Biochemist: The site on this major tail protein mixes greasy side chains, exposed backbone and charged loops. How does an antibody Fv cover the first while satisfying the polar groups it buries?

The target sequence is: MAKVFNVYKKTGKKVVTEQPSPVTITGLTAETEYAKGYYQVTAIEDGKPESSKVDVPAFTTTATAG

The starting Fv is: VH: QVQLVQSGAEVKKPGSSVKVSCKASGGSFSSYDISWVRQAPGQGLEWMGGINPISGTTNYAQKFQGRVTITADESTSTAYMELSSLRSEDTAVYYCARDTPIFPAFDFWGQGTLVTVSS VL: DIVMTQSPDSLAVSLGERATINCKSSQSDPPGSVILNFLAWYQQKPGQPPKLLIYWTVNRESGVPDRFSGSGSGTDFTLTISSLQAEDVAVYYCQQHDNDLYTFGQGTKVEIK

Structure prediction before any mutation:
């Protein structure tokens, strides 16, 4: 089943390439709200073309670890 | 109308094998992975493994690695799960379920197949 | 392996009241990041197969009443039934996808008080 995922900014820039789930987006600002669709995800699986983009739900990053 | 229809209930002896079928209709069989999930009486859901029908690639939960074999026949739109070396704790309802292409979730489930393992 | 822990194991709720079920992943959240968890919720009534309610944390499956909603991110997730109906008596399971593996929570039984 070897399903992996790409993540794109809404601008089209790929920021995660072919990572297994769960996918982690790094380099974000702590305690910051990101709107639905600011990032989009696609799936890639053997024998299938890359899927259409699906909006990532809104999320808020956690505080900086102490 | 997507539908997954499973084979009928089975009664098996310890040490034997069971093979359960899951026939899909109403959609593109090859577009969706098929998974197998079991549920012992009074217990929760336990994922066993799945198959990509196009490539034949399988993945199994470690608990079942070496005992489970999942196959698919695209020409008949049917997936199969075979569990070997049966024990009494393998008594359960076995479900097939269709995975979605993008977000990993099971949007359609078969009716379930009761497999009873008793001496 | 990832463990999905639901709370509570069971709850009794009066008709028309809110039911809240929590699901927690054993993963940890690194600072300055977010984990995109493909979290699903299922409803199972006695003698029936599970039914998909919520996929990817917040999205209601077609035909699911709008009293069901999902929320959460990273490792902490919630299923809310805003006004419990008699037909909502069931066991509810969360489910995560981790590196081609699927893991279910242990289930939460919801009953009428």
């Amino acid at each position: 089943m070897a399903k992996v995922f790409n993540v794109y900014k809404k601008t089209g820039k790929k920021v995660v390439t072919e990572q297994p789930s769960p996918v982690t987006i790094t380099g974000l600002t702590a305690e910051t709200e990101y709107a639905k669709g600011y990032y989009q995800v696609t799936a890639i699986e053997d024998g299938k073309p890359e899927s259409s983009k699906v909006d990532v739900p809104a999320f808020t990053t956690t505080a900086t670890a102490g | 109308q997507v539908q997954l229809v499973q084979s009928g209930a089975e009664v098996k002896k310890p040490g034997s094998s069971v093979k359960v079928s899951c026939k899909a209709s109403g959609g593109s069989f090859s577009s969706y992975d098929i998974s197998w999930v079991r549920q012992a009486p009074g217990q929760g859901l336990e994922w066993m493994g799945g198959i990509n029908p196009i490539s034949g690639t399988t993945n199994y939960a470690q608990k079942f690695q070496g005992r489970v074999t999942i196959t698919a026949d695209e020409s008949t739109s049917t997936a199969y799960m075979e569990l070997s070396s049966l024990r009494s704790e393998d008594t359960a309802v076995y479900y097939c379920a269709r995975d979605t292409p993008i977000f990993p979730a099971f949007d359609f489930w078969g009716q379930g197949t009761l497999v009873t393992v008793s001496s | 392996d990832i463990v999905m822990t639901q709370s509570p194991d069971s709850l009794a709720v009066s008709l028309g009241e809110r039911a809240t079920i929590n699901c927690k992943s054993s993963q940890s959240d690194p600072p300055g990041s977010v984990i995109l968890n493909f979290l699903a919720w299922y409803q199972q009534k006695p003698g029936q197969p599970p039914k998909l309610l919520i996929y990817w944390t917040v999205n209601r499956e077609s035909g699911v009443p709008d009293r069901f909603s999902g929320s959460g991110s990273g490792t902490d997730f919630t299923l809310t039934i805003s006004s419990l109906q008699a037909e909502d008596v069931a066991v509810y399971y969360c489910q995560q996808h981790d590196n081609d593996l699927y893991t279910f929570g242990q289930g939460t039984k919801v009953e009428i008080k």

Structural biologist: We can compare edits with the running best, initially that Fv. Every structure and binding effect here is computed, not measured. Numbering is sequential along each chain. Binder residues carry VH or VL, and unlabelled residues are the target's.

Biochemist: Round one makes VL Asn99Arg and Asp100Leu in CDR-L3. The asparagine hydrogen-bonds to Ser21; the aspartate touches Met1 and bonds to the Ala2 and Lys3 backbone.

Structural biologist: That is a predicted loss. Arginine keeps only the backbone pairing with Ser21, and leucine merely touches Ala2. Burying backbone without a polar partner may be costly.

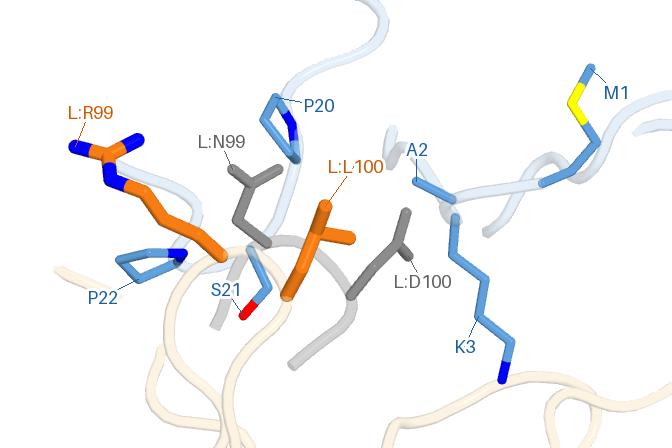
VL Asn99Arg and Asp100Leu beside target Met1 to Lys3 and Pro20 to Pro22, with old side chains gray, new ones orange and the target blue. These views use one predicted model apiece and draw its polar contacts as dashes; the text goes by what most predictions agree on, which may be fewer bonds.

Biochemist: What about VL Asp100Asn, at that same aspartate, with VL Tyr102Arg, where tyrosine has no steady contact?

Structural biologist: Predicted binding is essentially unchanged, so the start stays. Asparagine bonds to the Lys3 backbone, apparently a workable polar substitute, while arginine finds no lasting partner.

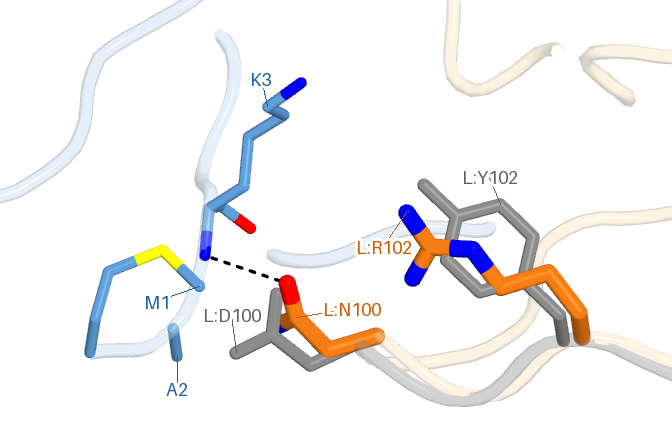
VL Asp100Asn and Tyr102Arg with target Met1, Ala2 and Lys3.

Biochemist: Next come VL Ile35Leu, which lies against Pro22, and VL Asn99Tyr, at the Ser21 contact.

Structural biologist: The calculation has no real preference. Leucine still covers Pro22, and tyrosine keeps the Ser21 bonds while reaching Pro20. Those bonds use the binder's backbone, which may explain the tolerance.

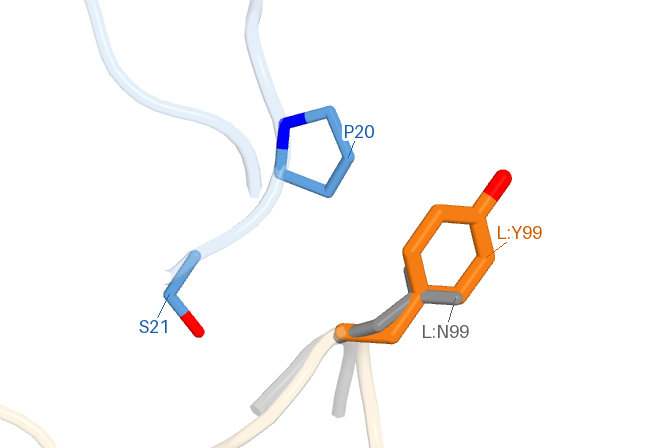
VL Asn99Tyr with target Pro20 and Ser21.

Biochemist: And VH Thr57Ser with VL Leu36Ile? Threonine touches Met1; leucine, in CDR-L1, pairs with the Val23 backbone and nestles against Val23, Ile25 and Val56.

Structural biologist: The modelled interaction holds level. Serine bonds to the Met1 backbone, and isoleucine preserves leucine's contacts, so either isomer seems to suit that hydrophobic patch.

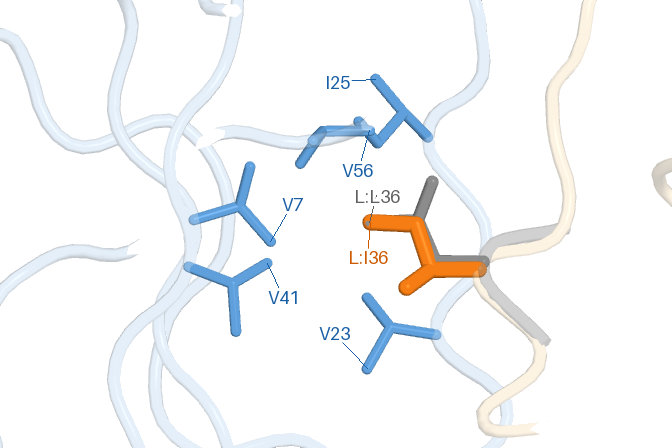
VL Leu36Ile among target Val23, Ile25 and Val56.

Biochemist: Suppose we take VH Ile54Arg and VL Ser33Thr. Isoleucine rests on Gly47 and Lys48, serine on Thr26.

Structural biologist: That pair is disfavored by the calculation. Threonine keeps Thr26, but arginine only grazes Gly47, and the salt bridge from VH Asp33 to Lys48 disappears. A positive charge near that lysine plausibly unsettles the loop contact.

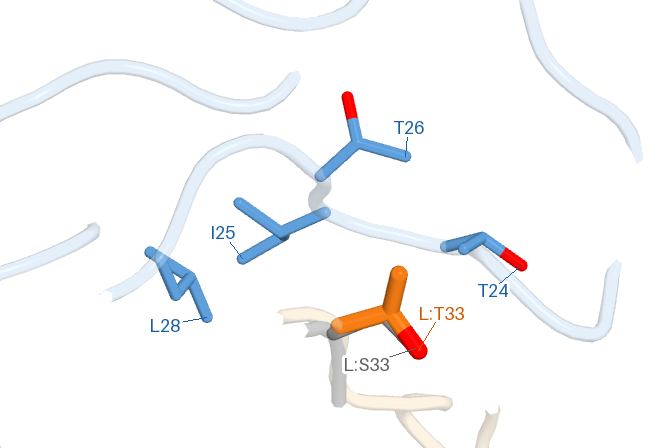
VL Ser33Thr beside target Thr24, Ile25 and Thr26.

Biochemist: How about VH Tyr32Arg, where tyrosine brushes Lys48, plus VL Leu36Met in the hydrophobic patch?

Structural biologist: Predicted binding is reduced. Methionine loses Ile25, arginine hardly reaches Lys48, and the salt bridge goes again. Poorer packing or charge repulsion could be responsible.

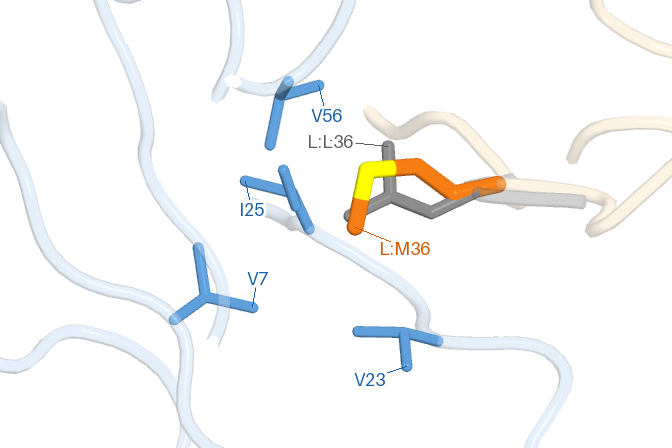
VL Leu36Met among target Val23, Ile25 and Val56.

Biochemist: VH Ile54Val and Ile102Ala both trim side chains. The first meets Gly47 and Lys48; the second, in CDR-H3, meets Ser51 and Val54.

Structural biologist: They are expected to make little difference. Valine holds the same partners, and alanine touches Thr42 and Val54, so isoleucine's full bulk seems unnecessary. The start remains the running best.

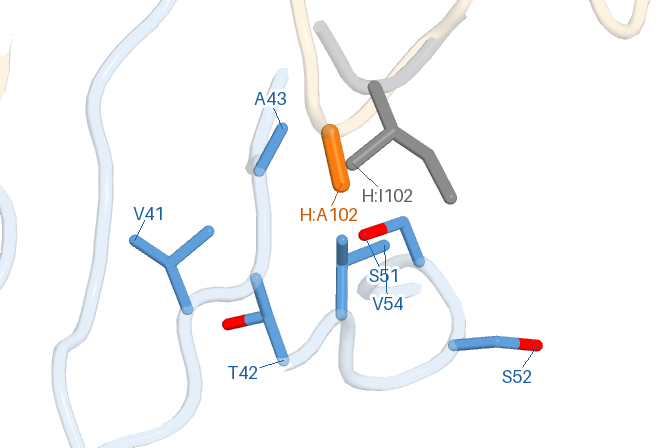
VH Ile102Ala near target Thr42, Ser51 and Val54.

Biochemist: Now VH Pro101Leu, where proline skims Lys3 and Ala43, accompanies VL Asp100Asn, where aspartate bonds to the Ala2 and Lys3 backbone.

Structural biologist: This gives a predicted gain, and both edits enter the running best. Leucine only skims the same residues, while asparagine touches Ala2 and bonds to the Lys3 backbone. The contacts don't explain the gain, and neither edit is isolated.

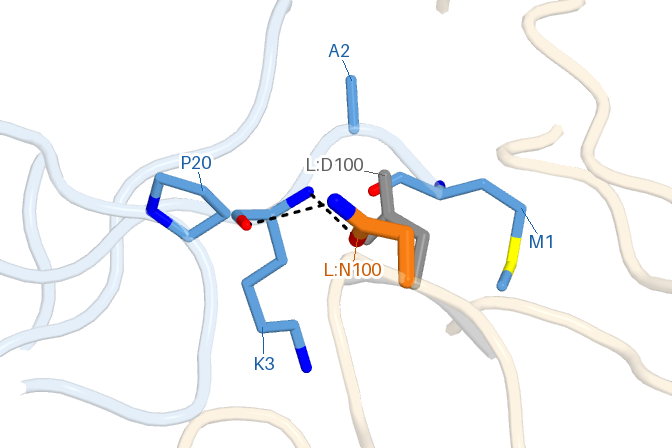
VL Asp100Asn beside target Met1, Ala2 and Lys3.

Biochemist: On that new background, what do VL Ser33Thr and Leu36Ile do, at Thr26 and the hydrophobic patch respectively?

Structural biologist: Predicted binding stays about level, and neither is kept. Both preserve their contacts, as seems reasonable for such conservative swaps.

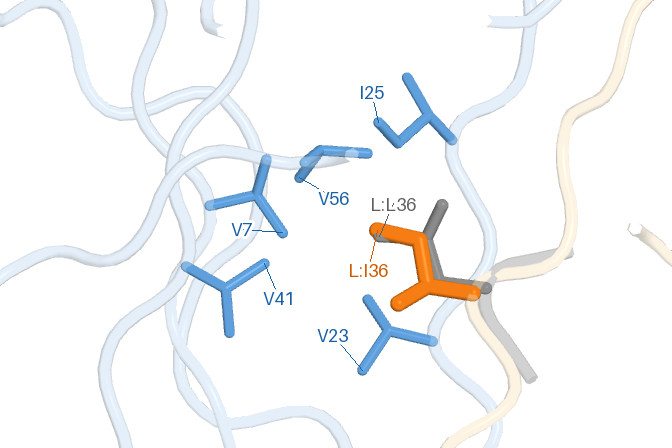
VL Leu36Ile with target Val23, Ile25 and Val56.

Biochemist: Then consider VL Val34His with Leu36Ile in that same patch. Valine pairs with the Ile25 backbone and touches Ile25, Leu28 and Phe59.

Structural biologist: The modelled interaction gets stronger, and both are carried forward. Isoleucine keeps leucine's partners; histidine retains the backbone pairing but packs only against Phe59. Earlier neutral pairs containing VL Leu36Ile point toward histidine, perhaps through ring-to-ring contact, though it never appears as a lone edit.

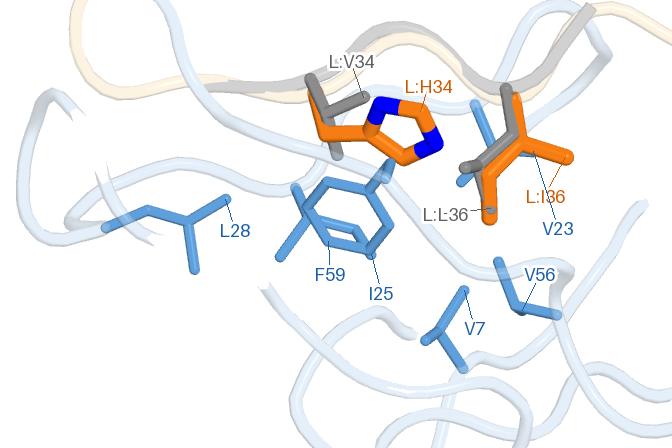
VL Val34His and Leu36Ile with target Val23, Ile25, Leu28, Val56 and Phe59.

Biochemist: What of VL Asp98Tyr and Asn99Pro? Aspartate touches Pro22, and asparagine pairs with the Ser21 backbone.

Structural biologist: They bring a large predicted loss. Tyrosine still meets Pro22 and proline touches Pro20 and Ser21, but the pairing vanishes, as does the bond from VL Asn100 to Lys3. Proline has no backbone NH to donate, a likely cause.

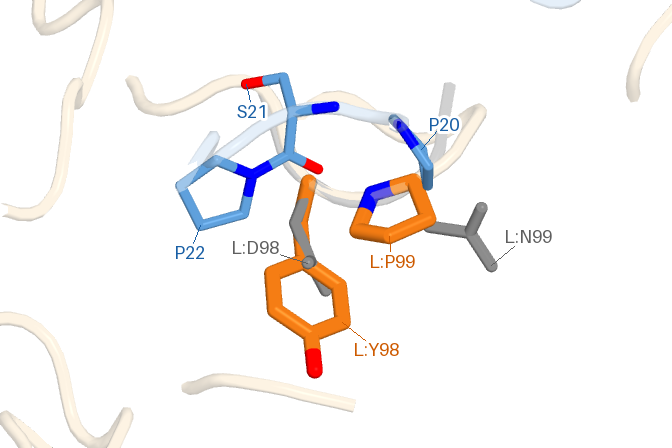
VL Asp98Tyr and Asn99Pro along target Pro20, Ser21 and Pro22.

Biochemist: Take VH Ser30Arg, with no steady contact beforehand, and VL Phe38Tyr, whose ring sits against Phe5 and Ser21.

Structural biologist: These are expected to hurt. Tyrosine adds Val23, arginine grazes Lys48, and VH Ser31 loses its bond to that lysine. Either a buried hydroxyl or another positive charge near Lys48 might be the problem.

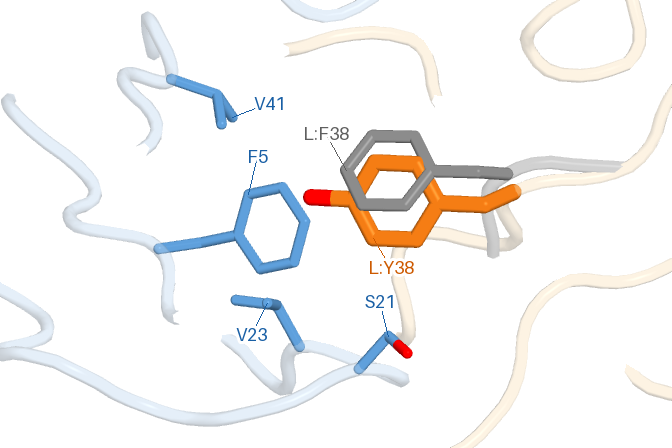
VL Phe38Tyr with target Phe5, Ser21 and Val23.

Biochemist: And VL His34Asn with Phe38Leu, replacing the rings against Phe59 and against Phe5 and Ser21?

Structural biologist: The modelled interaction gets weaker. Asparagine keeps histidine's contacts, leucine loses Ser21, and VL Gly32 no longer pairs with Gly27 and Leu28. Smaller side chains may support CDR-L1 less well.

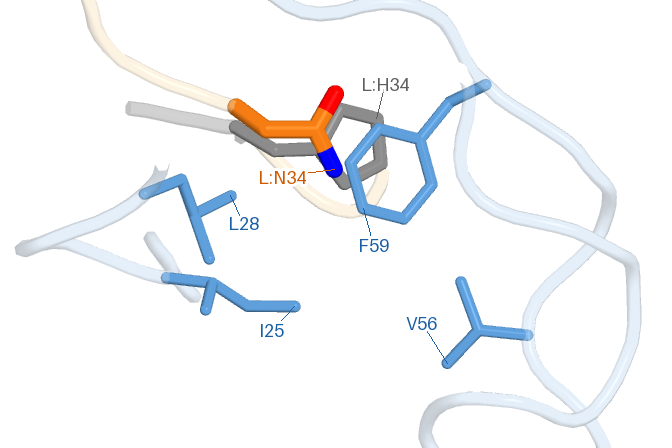
VL His34Asn near target Ile25, Leu28 and Phe59.

Biochemist: VH Ile102Val alters a residue now touching Ser51, while VL His34Lys alters the one at Ile25 and Phe59.

Structural biologist: The calculation disfavors them. Valine shifts to Val54; lysine keeps histidine's contacts, but VL Ser33 leaves Thr26. Since a pair with alanine at VH 102 was tolerated, I suspect the charge beside hydrophobic Phe59.

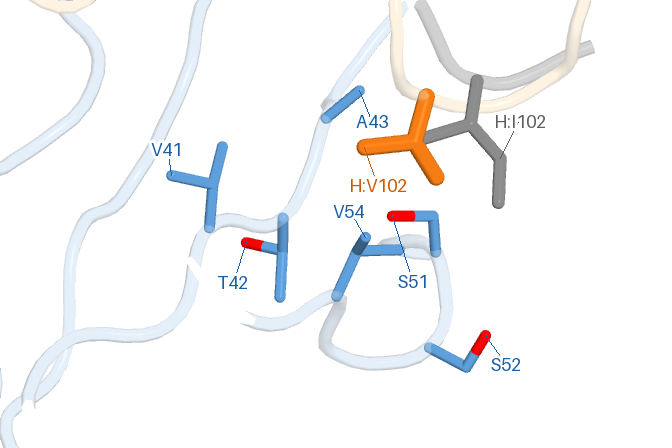
VH Ile102Val near target Ser51 and Val54.

Biochemist: What happens with VH Pro104Gln, where proline lies against Phe5, and VL His34Phe, again at Ile25 and Phe59?

Structural biologist: Predicted binding is sharply reduced. Glutamine keeps Phe5 and bonds to Lys3, phenylalanine keeps histidine's contacts, and VH Asp33 and Asn52 lose bonds to Met1 and Glu45. Removing proline may loosen CDR-H3, or histidine's polarity may matter; the contacts don't decide.

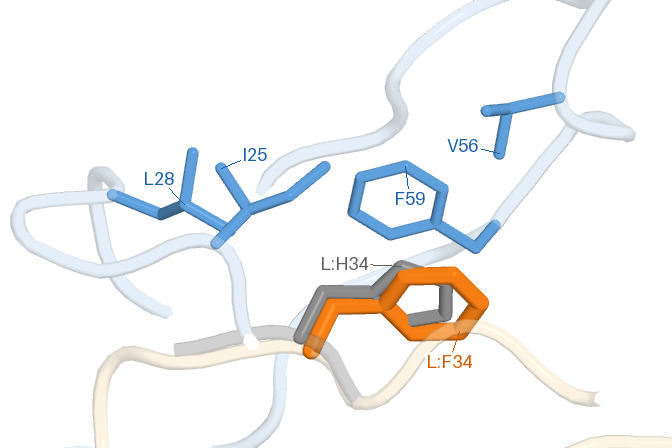
VL His34Phe near target Ile25, Leu28 and Phe59.

Biochemist: How do VL Ser33Met and Asp98Tyr fare? The old residues touch Thr26 and Pro22, respectively.

Structural biologist: They come out as a predicted loss. Methionine adds Thr24 and tyrosine keeps Pro22, but VL Gln27 leaves Pro22. Tyrosine may crowd that neighbor, and it could share the blame in its earlier pairing with proline.

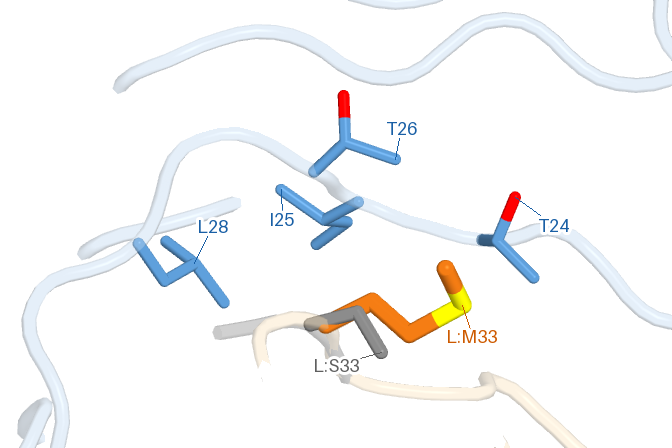
VL Ser33Met beside target Thr24 and Thr26.

Biochemist: Consider VH Ser55Asn and Phe103Asp. Serine just reaches Asp46, and phenylalanine lies against Val54.

Structural biologist: The modelled interaction gets much weaker. Asparagine gains a hydrogen bond to Asp46, but aspartate makes no steady contact. Trading an aromatic ring for a charge beside valine probably outweighs that bond.

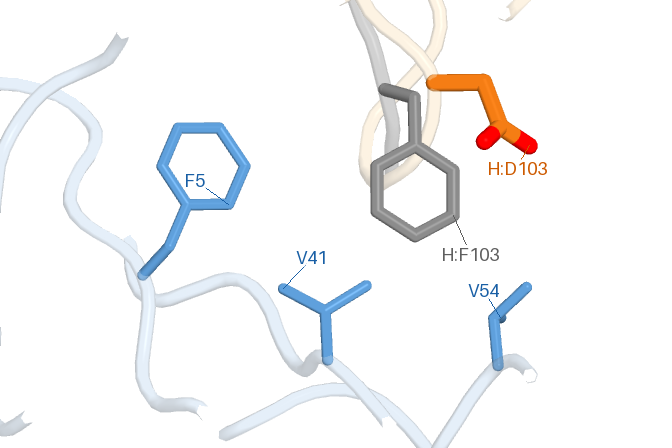
VH Phe103Asp near target Phe5, Val41 and Val54.

Biochemist: Which design is best overall?

Structural biologist: The one from round ten, carrying VH Pro101Leu and VL Val34His, Leu36Ile and Asp100Asn. It shows a large predicted gain over the start, with moderate confidence in the modelled interface.

Its sequence is: VH: QVQLVQSGAEVKKPGSSVKVSCKASGGSFSSYDISWVRQAPGQGLEWMGGINPISGTTNYAQKFQGRVTITADESTSTAYMELSSLRSEDTAVYYCARDTLIFPAFDFWGQGTLVTVSS VL: DIVMTQSPDSLAVSLGERATINCKSSQSDPPGSHIINFLAWYQQKPGQPPKLLIYWTVNRESGVPDRFSGSGSGTDFTLTISSLQAEDVAVYYCQQHDNNLYTFGQGTKVEIK

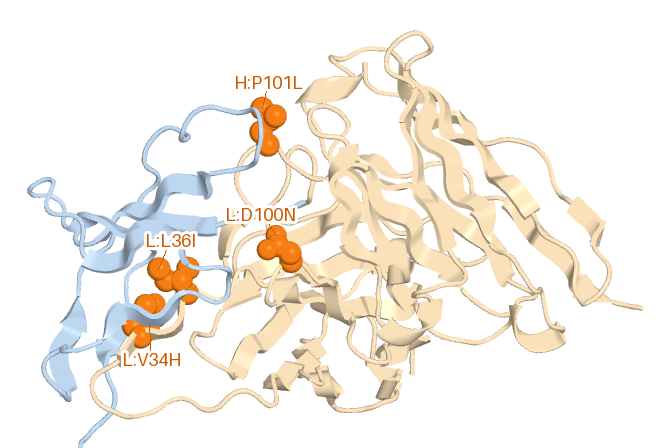
The final complex, with the target pale blue, the binder pale orange and side chains that differ from the start as orange spheres.

Biochemist: So what does this target want from a binder?

Structural biologist: The predictions favor backbone pairing from VL 32, 34, 36 and 99 to the stretch between Ser21 and Leu28, backed by hydrophobic packing. That means leucine or isoleucine at VL 36, phenylalanine at VL 38 and VH 103, and the unedited VL Trp56 over Val41 and Val54 to Pro57. They also favor histidine at VL 34 against Phe59, a small polar side chain at VL 100 for the Lys3 backbone, an aliphatic one at VH 54, and the prolineless VH 101 leucine alongside the retained VH Pro104.

Because the edits come in pairs, the cautions are inferences: avoid arginine near Lys48, charges against hydrophobic patches, proline at VL 99 and bulk at VL 98. Extra contacts alone do not ensure better predicted binding.